# A nanobody against a pyridoxamine 5'-phosphate oxidase domain protein, mutation by mutation

The target was a pyridoxamine 5'-phosphate oxidase N-terminal domain-containing protein from Actinomycetes.

Target sequence: MTGTDRARELLGRAPYVLLTTFRRDRTPVGTPVWVAPLGDGRIVLVTGATTGKVKRLRRDPQVLVAPCSARGRPHGRPVDARAVVLDEQDLPRVERALAAKYGWRFRAYGAVERLLERWGRPGHRVAVAVDVTG

Starting nanobody (VHH), numbered sequentially along the chain: QVQLVESGGALVQPGGSLRLSCAASGRSISGSPMRWYRQAPGKEREWVAYIPGSGSTPIYEDSVKGRFTISRDDARNTVYLQMNSLKPEDTAVYYCAALVFDNGRVTDYWGQGTQVTVSS

Predicted complex (target, then binder):
């Protein structure tokens, strides 16, 4: 058992994870997110395709992750990770993993997002896989 | 609560080398991502180098890649910037920054800076 395996386990069980991405000038930006284990050692999340966090991680996939409160208050030391946007074909599998962990709360969030999409707001979601490297 | 003090800034000839140190006190920087920035007179502060809390693969701004190396010594609570092949455009005040995850808070601490001058 490695320290990386322990970190993956703790993050996969955490109700919220603080995902820290970086601006071009390396200013850190922390965003609390829901994550679920994918079964291959990675943790996954779903987020809006046009959000700042996605823009930042596409430029620089090196991120930090830590368990946190709903408001983003960290519960410990961050670990280094790499985040990659998954192919759209992977999205249903990731959504099932999140639904399995968060239940109706995740399904309700998805329903609200689809309603917002009708009003011209970007409703496209992407799946992001996070691989702990540290 | 964390104090960062940069040192090692000096006047050097073009092509020379210099090592900057960033000594932290008040708290261990182990696990904290560390960064170097610089600010030339009349210019915006710009990012130079980043090293993860783990000490894994650092990242550099393009103009310094291959010339500068960031490293950390968590036992001495210190981060270094080795600067080789220095150029006049590297003249700036260099700042160290630490991103510290504390009990329920994320705080970005900054040092006061150290002057590097590269004069032909």
């Amino acid at each position: 058992m490695t320290g990386t395996d322990r970190a993956r386990e703790l993050l996969g069980r955490a109700p919220y994870v603080l995902l820290t991405t970086f601006r071009r000038d390396r200013t850190p930006v922390g965003t609390p997110v829901w994550v679920a284990p994918l079964g291959d050692g990675r943790i996954v999340l779903v987020t809006g395709a046009t959000t700042g966090k996605v823009k930042r991680l596409r430029r620089d996939p090196q991120v930090l992750v830590a368990p946190c409160s709903a408001r983003g208050r960290p519960h410990g030391r961050p670990v280094d990770a790499r985040a990659v946007v998954l192919d759209e074909q992977d999205l249903p599998r990731v959504e099932r993993a999140l639904a399995a962990k968060y239940g109706w709360r995740f399904r309700a969030y998805g329903a609200v997002e689809r309603l917002l999409e009708r009003w011209g707001r970007p409703g496209h979601r992407v799946a992001v896989a996070v691989d702990v490297t540290g | 609560q964390v104090q960062l003090v940069e040192s090692g800034g000096a006047l050097v000839q073009p092509g020379g080398s210099l090592r900057l140190s960033c000594a932290a006190s008040g708290r261990s920087i182990s696990g904290s991502p560390m960064r170097w920035y610089r600010q030339a007179p009349g210019k915006e502060r710009e990012w130079v180098a980043y090293i993860p809390g783990s000490g894994s693969t650092p990242i550099y701004e393009d103009s310094v890649k291959g010339r500068f190396t960031i490293s950390r010594d968590d036992a001495r609570n210190t981060v270094y910037l080795q600067m080789n092949s220095l150029k006049p455009e590297d003249t700036a005040v260099y700042y160290c920054a630490a991103l510290v995850f504390d009990n329920g808070r994320v705080t970005d601490y900054w040092g006061q800076g150290t002057q590097v001058t590269v004069s032909s």

Every structure and change in binding described here came from a computational model, and none was measured.

## CDR1 and CDR2 near the target's R26

The first variant, S30G+R35Y, was inferior to the starting design by the score. Both CDR1 residues had made only light contact, S30 with the target's R77 and R35 with its R26 and P28. The model could not place the variant with confidence. Glycine may have loosened the loop, or a rigid tyrosine ring may have fitted less easily than a flexible arginine, but the effects could not be separated. The start remained the incumbent, the best design so far.

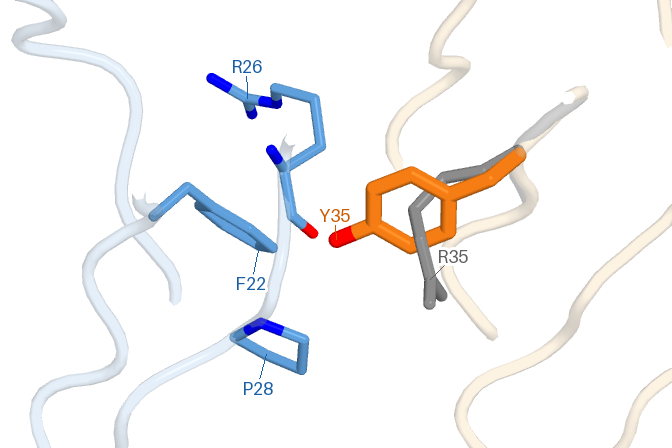
R35Y laid onto the earlier pose near target residues F22, R26 and P28, with the old side chain in gray, the new one in orange and the target's residues in blue. Throughout, dashed lines are the polar contacts of just the one model drawn; the text follows the consensus of the predictions, so the two can differ.

Y50K+F101V had lower predicted affinity. In CDR2, Y50 had rested against the target's F22 and R26, while F101 in CDR3 had covered target residues L64, P74 and P78. No reliable binding arrangement emerged without these rings. Lost aromatic packing was a plausible cause, though neither mutation could be blamed alone.

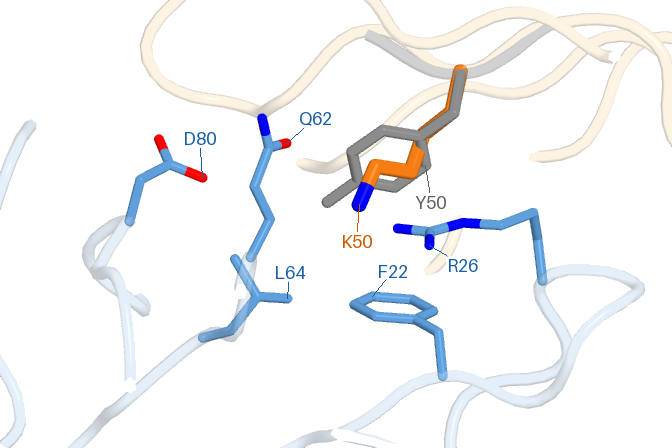
Y50K overlaid on the earlier pose, with the target's F22, R26, Q62 and L64.

## CDR3 and the surface around the target's L64

F101L, on its own, was expected to hurt binding. Leucine kept the position hydrophobic, yet the variant had no convincing fit. This suggested that the target's L64, P74 and P78 needed more than a greasy partner: prolines often stack well against flat aromatic faces, which leucine lacks.

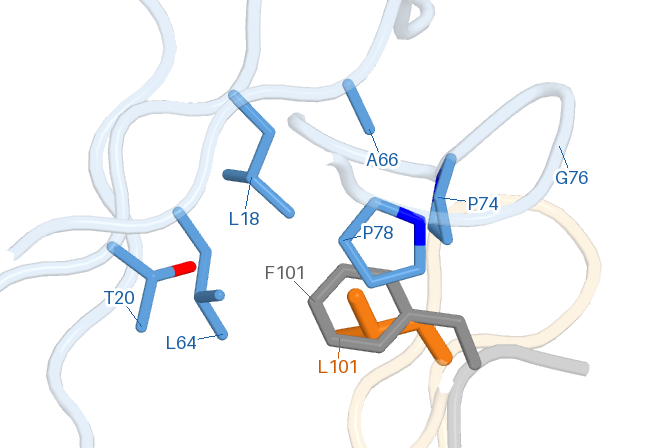
F101L on the earlier pose, among target residues including L64, P74 and P78.

The score put F101I+G104V below the incumbent. Besides removing the same ring, this variant replaced a CDR3 glycine whose backbone had hydrogen-bonded to the backbone of the target's P74. Isoleucine and valine both branch close to the main chain and could have constrained the loop, but the predicted complex was too uncertain to show this.

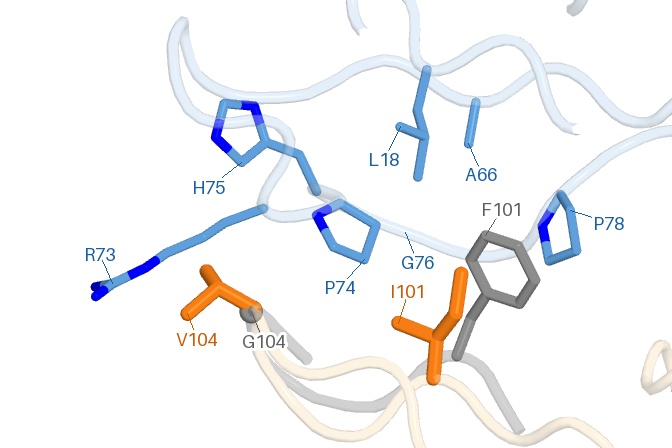
F101I+G104V superimposed on the earlier pose beside the target's R73, P74, H75, G76 and P78.

With L99D, predicted affinity fell. The CDR3 leucine had packed against the target's P28, and the aspartate variant could not be positioned reliably. Burying a carboxylate costs favorable interactions with water, and a proline ring offers no charge or hydrogen bond donor in return, which probably made this a poor match.

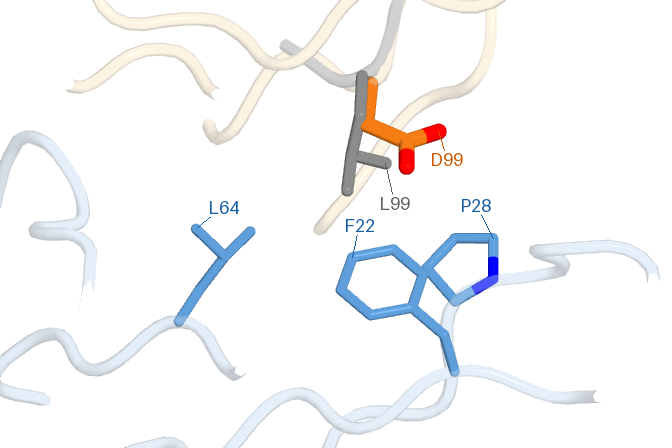
L99D laid onto the earlier pose near the target's F22, P28 and L64.

P33Y was inferior by the score, leaving the starting design in place. This CDR1 proline had sat against the target's L64, and no trustworthy pose was found for its replacement. Tyrosine may have been too large for the space, or the loop may have depended on proline's rigidity.

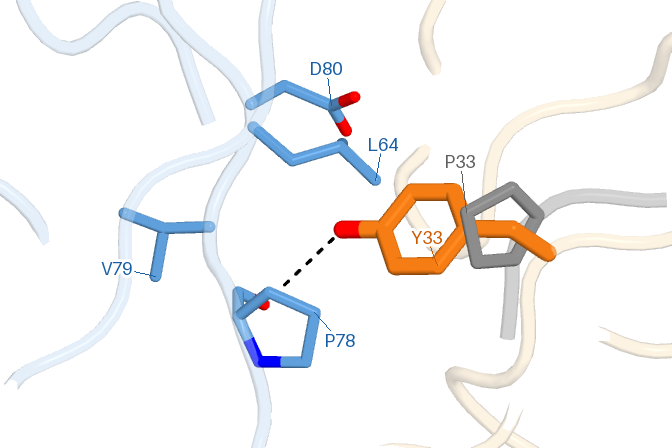
P33Y with target residues L64, P78, V79 and D80.

## Along the target's R73–D80 stretch

F101Y raised predicted affinity and became the incumbent. Phenylalanine had contacted the target's L64, P74 and P78. Tyrosine gave up L64 but kept both prolines, extended its packing to the target's G76 and R77, and hydrogen-bonded to the G76 backbone. The likely advantage was a hydroxyl able to pair with exposed loop backbone, added without sacrificing the aromatic face that leucine had lacked.

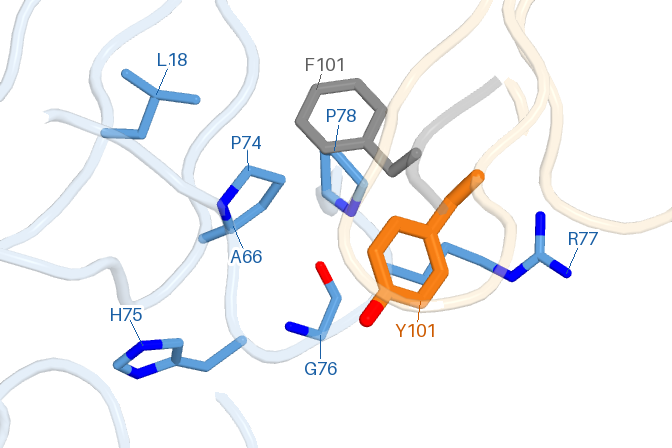
F101Y beside the target's P74, G76, R77 and P78.

G104W, added to that design, was expected to hurt binding badly. With Y101 in place, the binder's G104 only grazed the target's R73 and P74, so there was little direct contact to lose. Even so, the model found no dependable placement for the variant. The bulky indole may have crowded the target loop or changed the shape of CDR3.

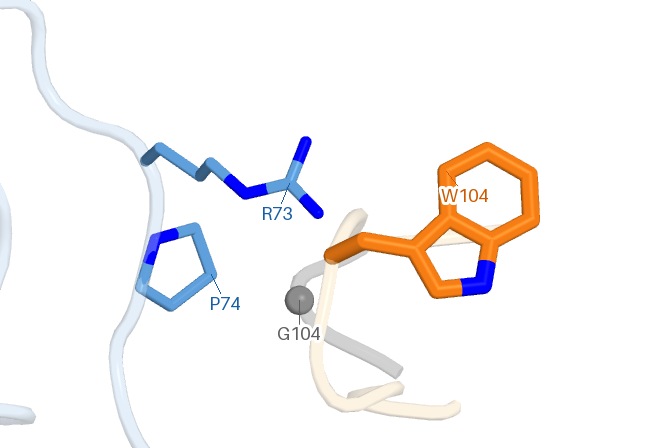
G104W overlaid on the earlier pose next to the target's R73 and P74.

Predicted affinity was far lower for Y50E+P52R. These CDR2 mutations removed the ring lying against the target's F22 and R26, along with a proline that brushed its Q62 and D80. On paper, glutamate could pair with the target's R26 and arginine with its D80, but no credible complex supported either pairing. Nearby opposite charges were apparently no substitute for the original packing and loop shape.

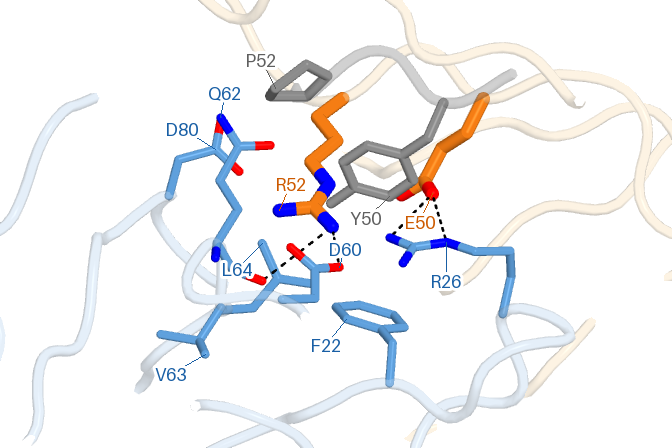
Y50E+P52R with target residues F22, R26, Q62 and D80.

G31D+Y101W was far inferior to the incumbent by the score. In CDR1, G31 had lain just within reach of the target's R77 and P78, while Y101 had both packed against that loop and hydrogen-bonded to it. Tryptophan is larger than tyrosine and lacks its hydroxyl, making it a reasonable suspect. With paired mutations and an unresolved pose, however, this variant could not settle the matter.

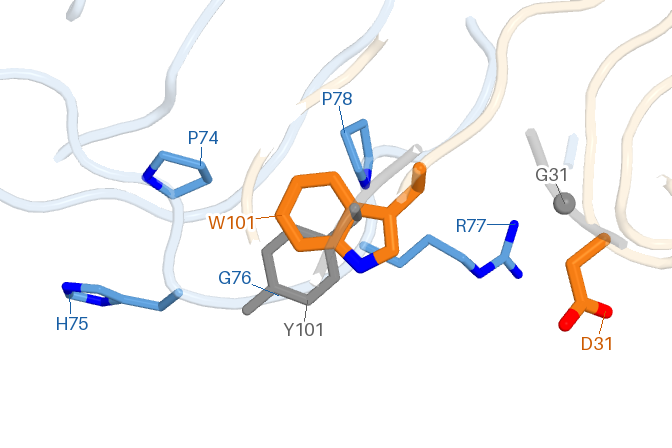
G31D+Y101W along the target's P74, H75, G76, R77 and P78.

P52L alone lowered predicted affinity sharply, and the nanobody's position on the target became uncertain. The proline's faint contacts with the target's Q62 and D80 did not explain so large an effect. Its role may have been structural, holding CDR2 in a shape that presented its neighbors to the target.

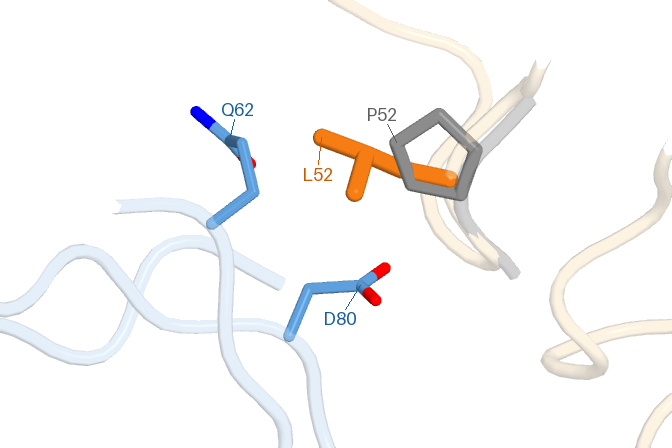
P52L near the target's Q62 and D80.

G104Q+V106Y was superior by the score, and both CDR3 mutations joined F101Y in the incumbent. Q104, like the glycine before it, only skimmed the target's R73 and P74. Where V106 had packed against the target's P78, Y106 also reached its L18 and P74 and hydrogen-bonded to its G76 backbone.

The neighbors adjusted too. The binder's P33 picked up packing with the target's P78, Y101 lost that contact but gained a hydrogen bond to the target's P74 backbone, and L99 lost its packing against the target's F22. The new contacts made Y106 a plausible contributor, but neither mutation was tested alone. At least in this setting, position 104 did not have to be glycine.

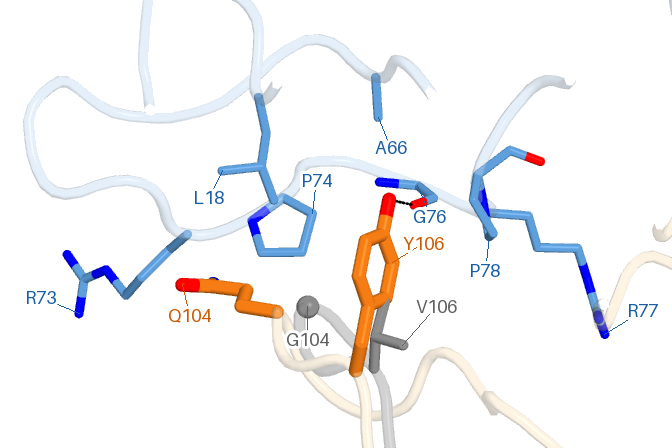
G104Q+V106Y with target residues L18, R73, P74, G76 and P78.

## Around the target's P28 strand

D108N left predicted affinity essentially unchanged and was not kept. Aspartate and asparagine at this CDR3 position each made only glancing contact with the target's P28, so the charge seemed to matter little. A hydrogen bond appeared between the binder's R35 and the backbone of the target's R26, without a clear benefit.

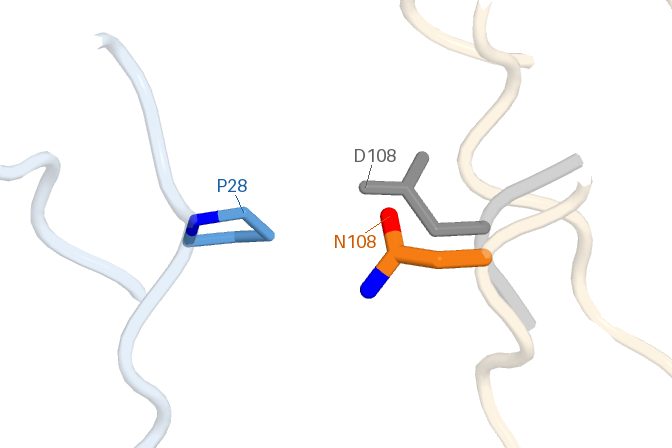
D108N beside the target's P28.

R35W+P52H was expected to hurt a great deal. In the incumbent, R35 lightly touched the target's R26 and P28, and P52 now packed against its D80. The variant yielded no reliable pose. Both positions received aromatic rings that may not have fitted; losing P52 was consistent with the P52L result, although R35W could also have contributed.

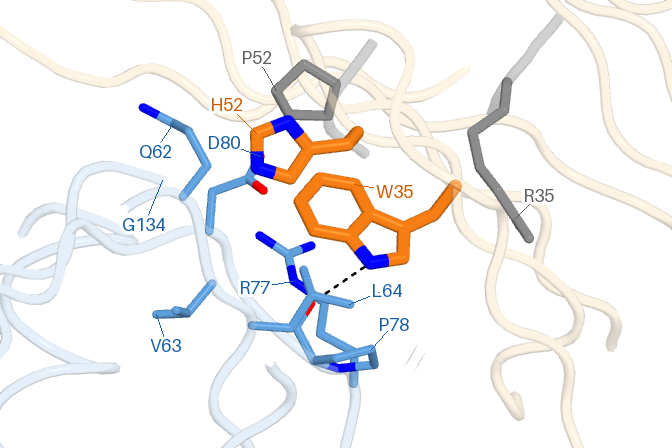
R35W+P52H with target residues including Q62, L64, P78 and D80.

L99F gave higher predicted affinity and was carried forward. Leucine had packed against the target's P28, and phenylalanine kept that contact while reaching its T20 and L64. Elsewhere, the binder's R35 hydrogen-bonded to the target's R26 backbone, and Q104 settled against the target's R73. Together with L99D, this suggested a largely nonpolar patch across the target's strands, with room for a broad ring and little tolerance for an acid.

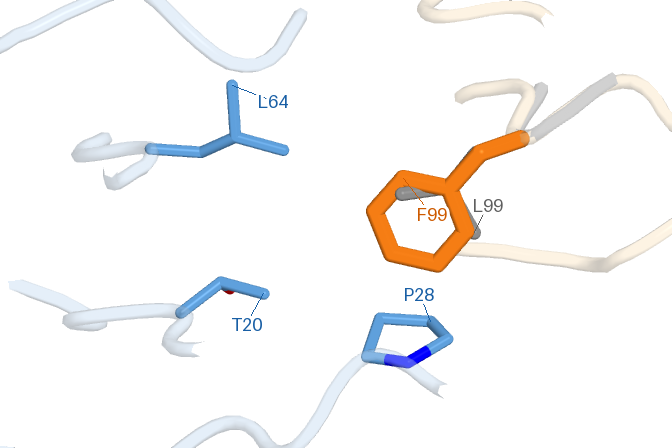
L99F with the target's T20, P28 and L64.

## The target's charged R77 and D80

By the score, S54R was inferior to the incumbent. The CDR2 serine had hydrogen-bonded to the target's D80 through both backbone and side chain. Arginine kept only the backbone bond and, instead of forming a salt bridge, brought its positive charge close to the target's R77. The binder's P33 also lost its packing with the target's P78. The missing hydroxyl and the repulsion probably both counted against it.

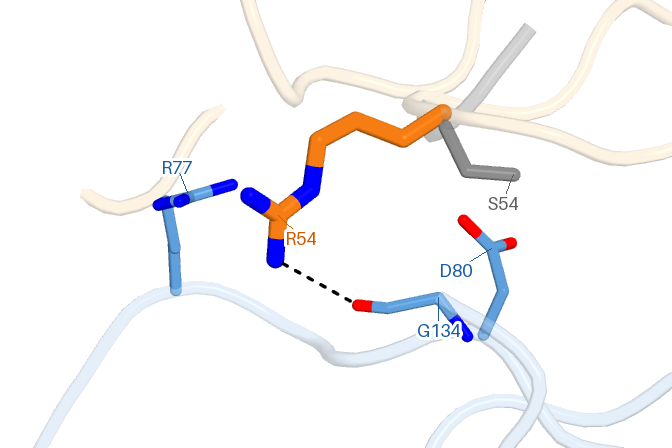
S54R near the target's R77, D80 and G134.

G31D by itself was level with the incumbent by the score and was not adopted. Glycine had scarcely contacted the target's P78, whereas aspartate packed against its R77 and formed a salt bridge. Such bridges often yield little at a protein surface, where water already accommodates both charges. The result also pointed toward Y101W as the problem in G31D+Y101W, though the surrounding design had since changed.

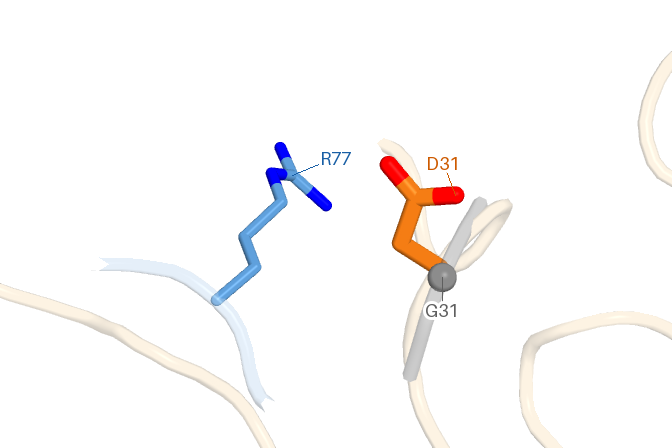
G31D beside the target's R77.

## What this target wants from a binder

The best design overall carried L99F+F101Y+G104Q+V106Y. It was far superior to the start by the score, and its interface was predicted with moderate confidence.

Final sequence: QVQLVESGGALVQPGGSLRLSCAASGRSISGSPMRWYRQAPGKEREWVAYIPGSGSTPIYEDSVKGRFTISRDDARNTVYLQMNSLKPEDTAVYYCAAFVYDNQRYTDYWGQGTQVTVSS

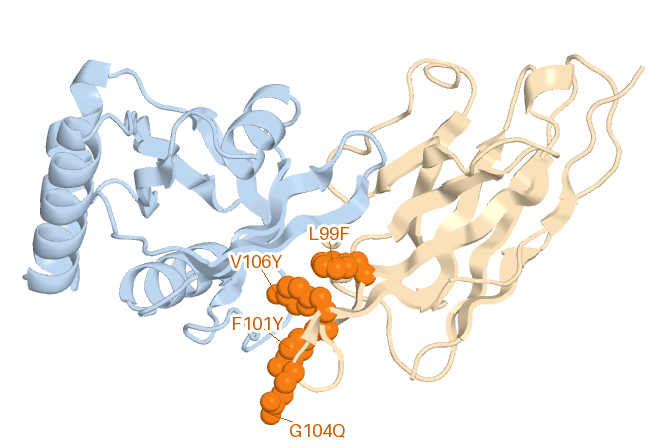
The final complex, with the target in pale blue, the binder in pale orange and the side chains that differ from the start as orange spheres.

The predictions favored an aromatic CDR3. Phenylalanine at 99 spanned the target's T20, P28 and L64. Tyrosines at 101 and 106 laid their rings against the target's P74–P78 loop and hydrogen-bonded to its backbone, in the final design at P74 and G76 respectively. The evidence for Y106 came only in combination with Q104, which ended up against the target's R73.

Outside CDR3, the favored design kept prolines at 33 and 52, a ring at 50 against the target's F22 and R26, and a small hydrogen-bonding serine at 54 facing its D80. The binder's R35 bonded to the target's R26 backbone. Framework residues Y37 and W47 engaged the target's D25–R26 segment, and I59 in CDR2 met its Q62, although these three were never varied.

The predictions disfavored an aliphatic residue at 101, an acid at 99, tyrosine at 33, tryptophan at 104, arginine at 54 and replacement of P52. Charges at 50, aromatic rings at 35 and tryptophan at 101 also appeared in inferior variants, but only alongside other mutations. Adding a salt bridge at 31 or removing a charge at 108 made little difference. Predicted affinity rose in the variants whose rings covered more of the target's nonpolar surface or brought a hydroxyl to its loop backbone.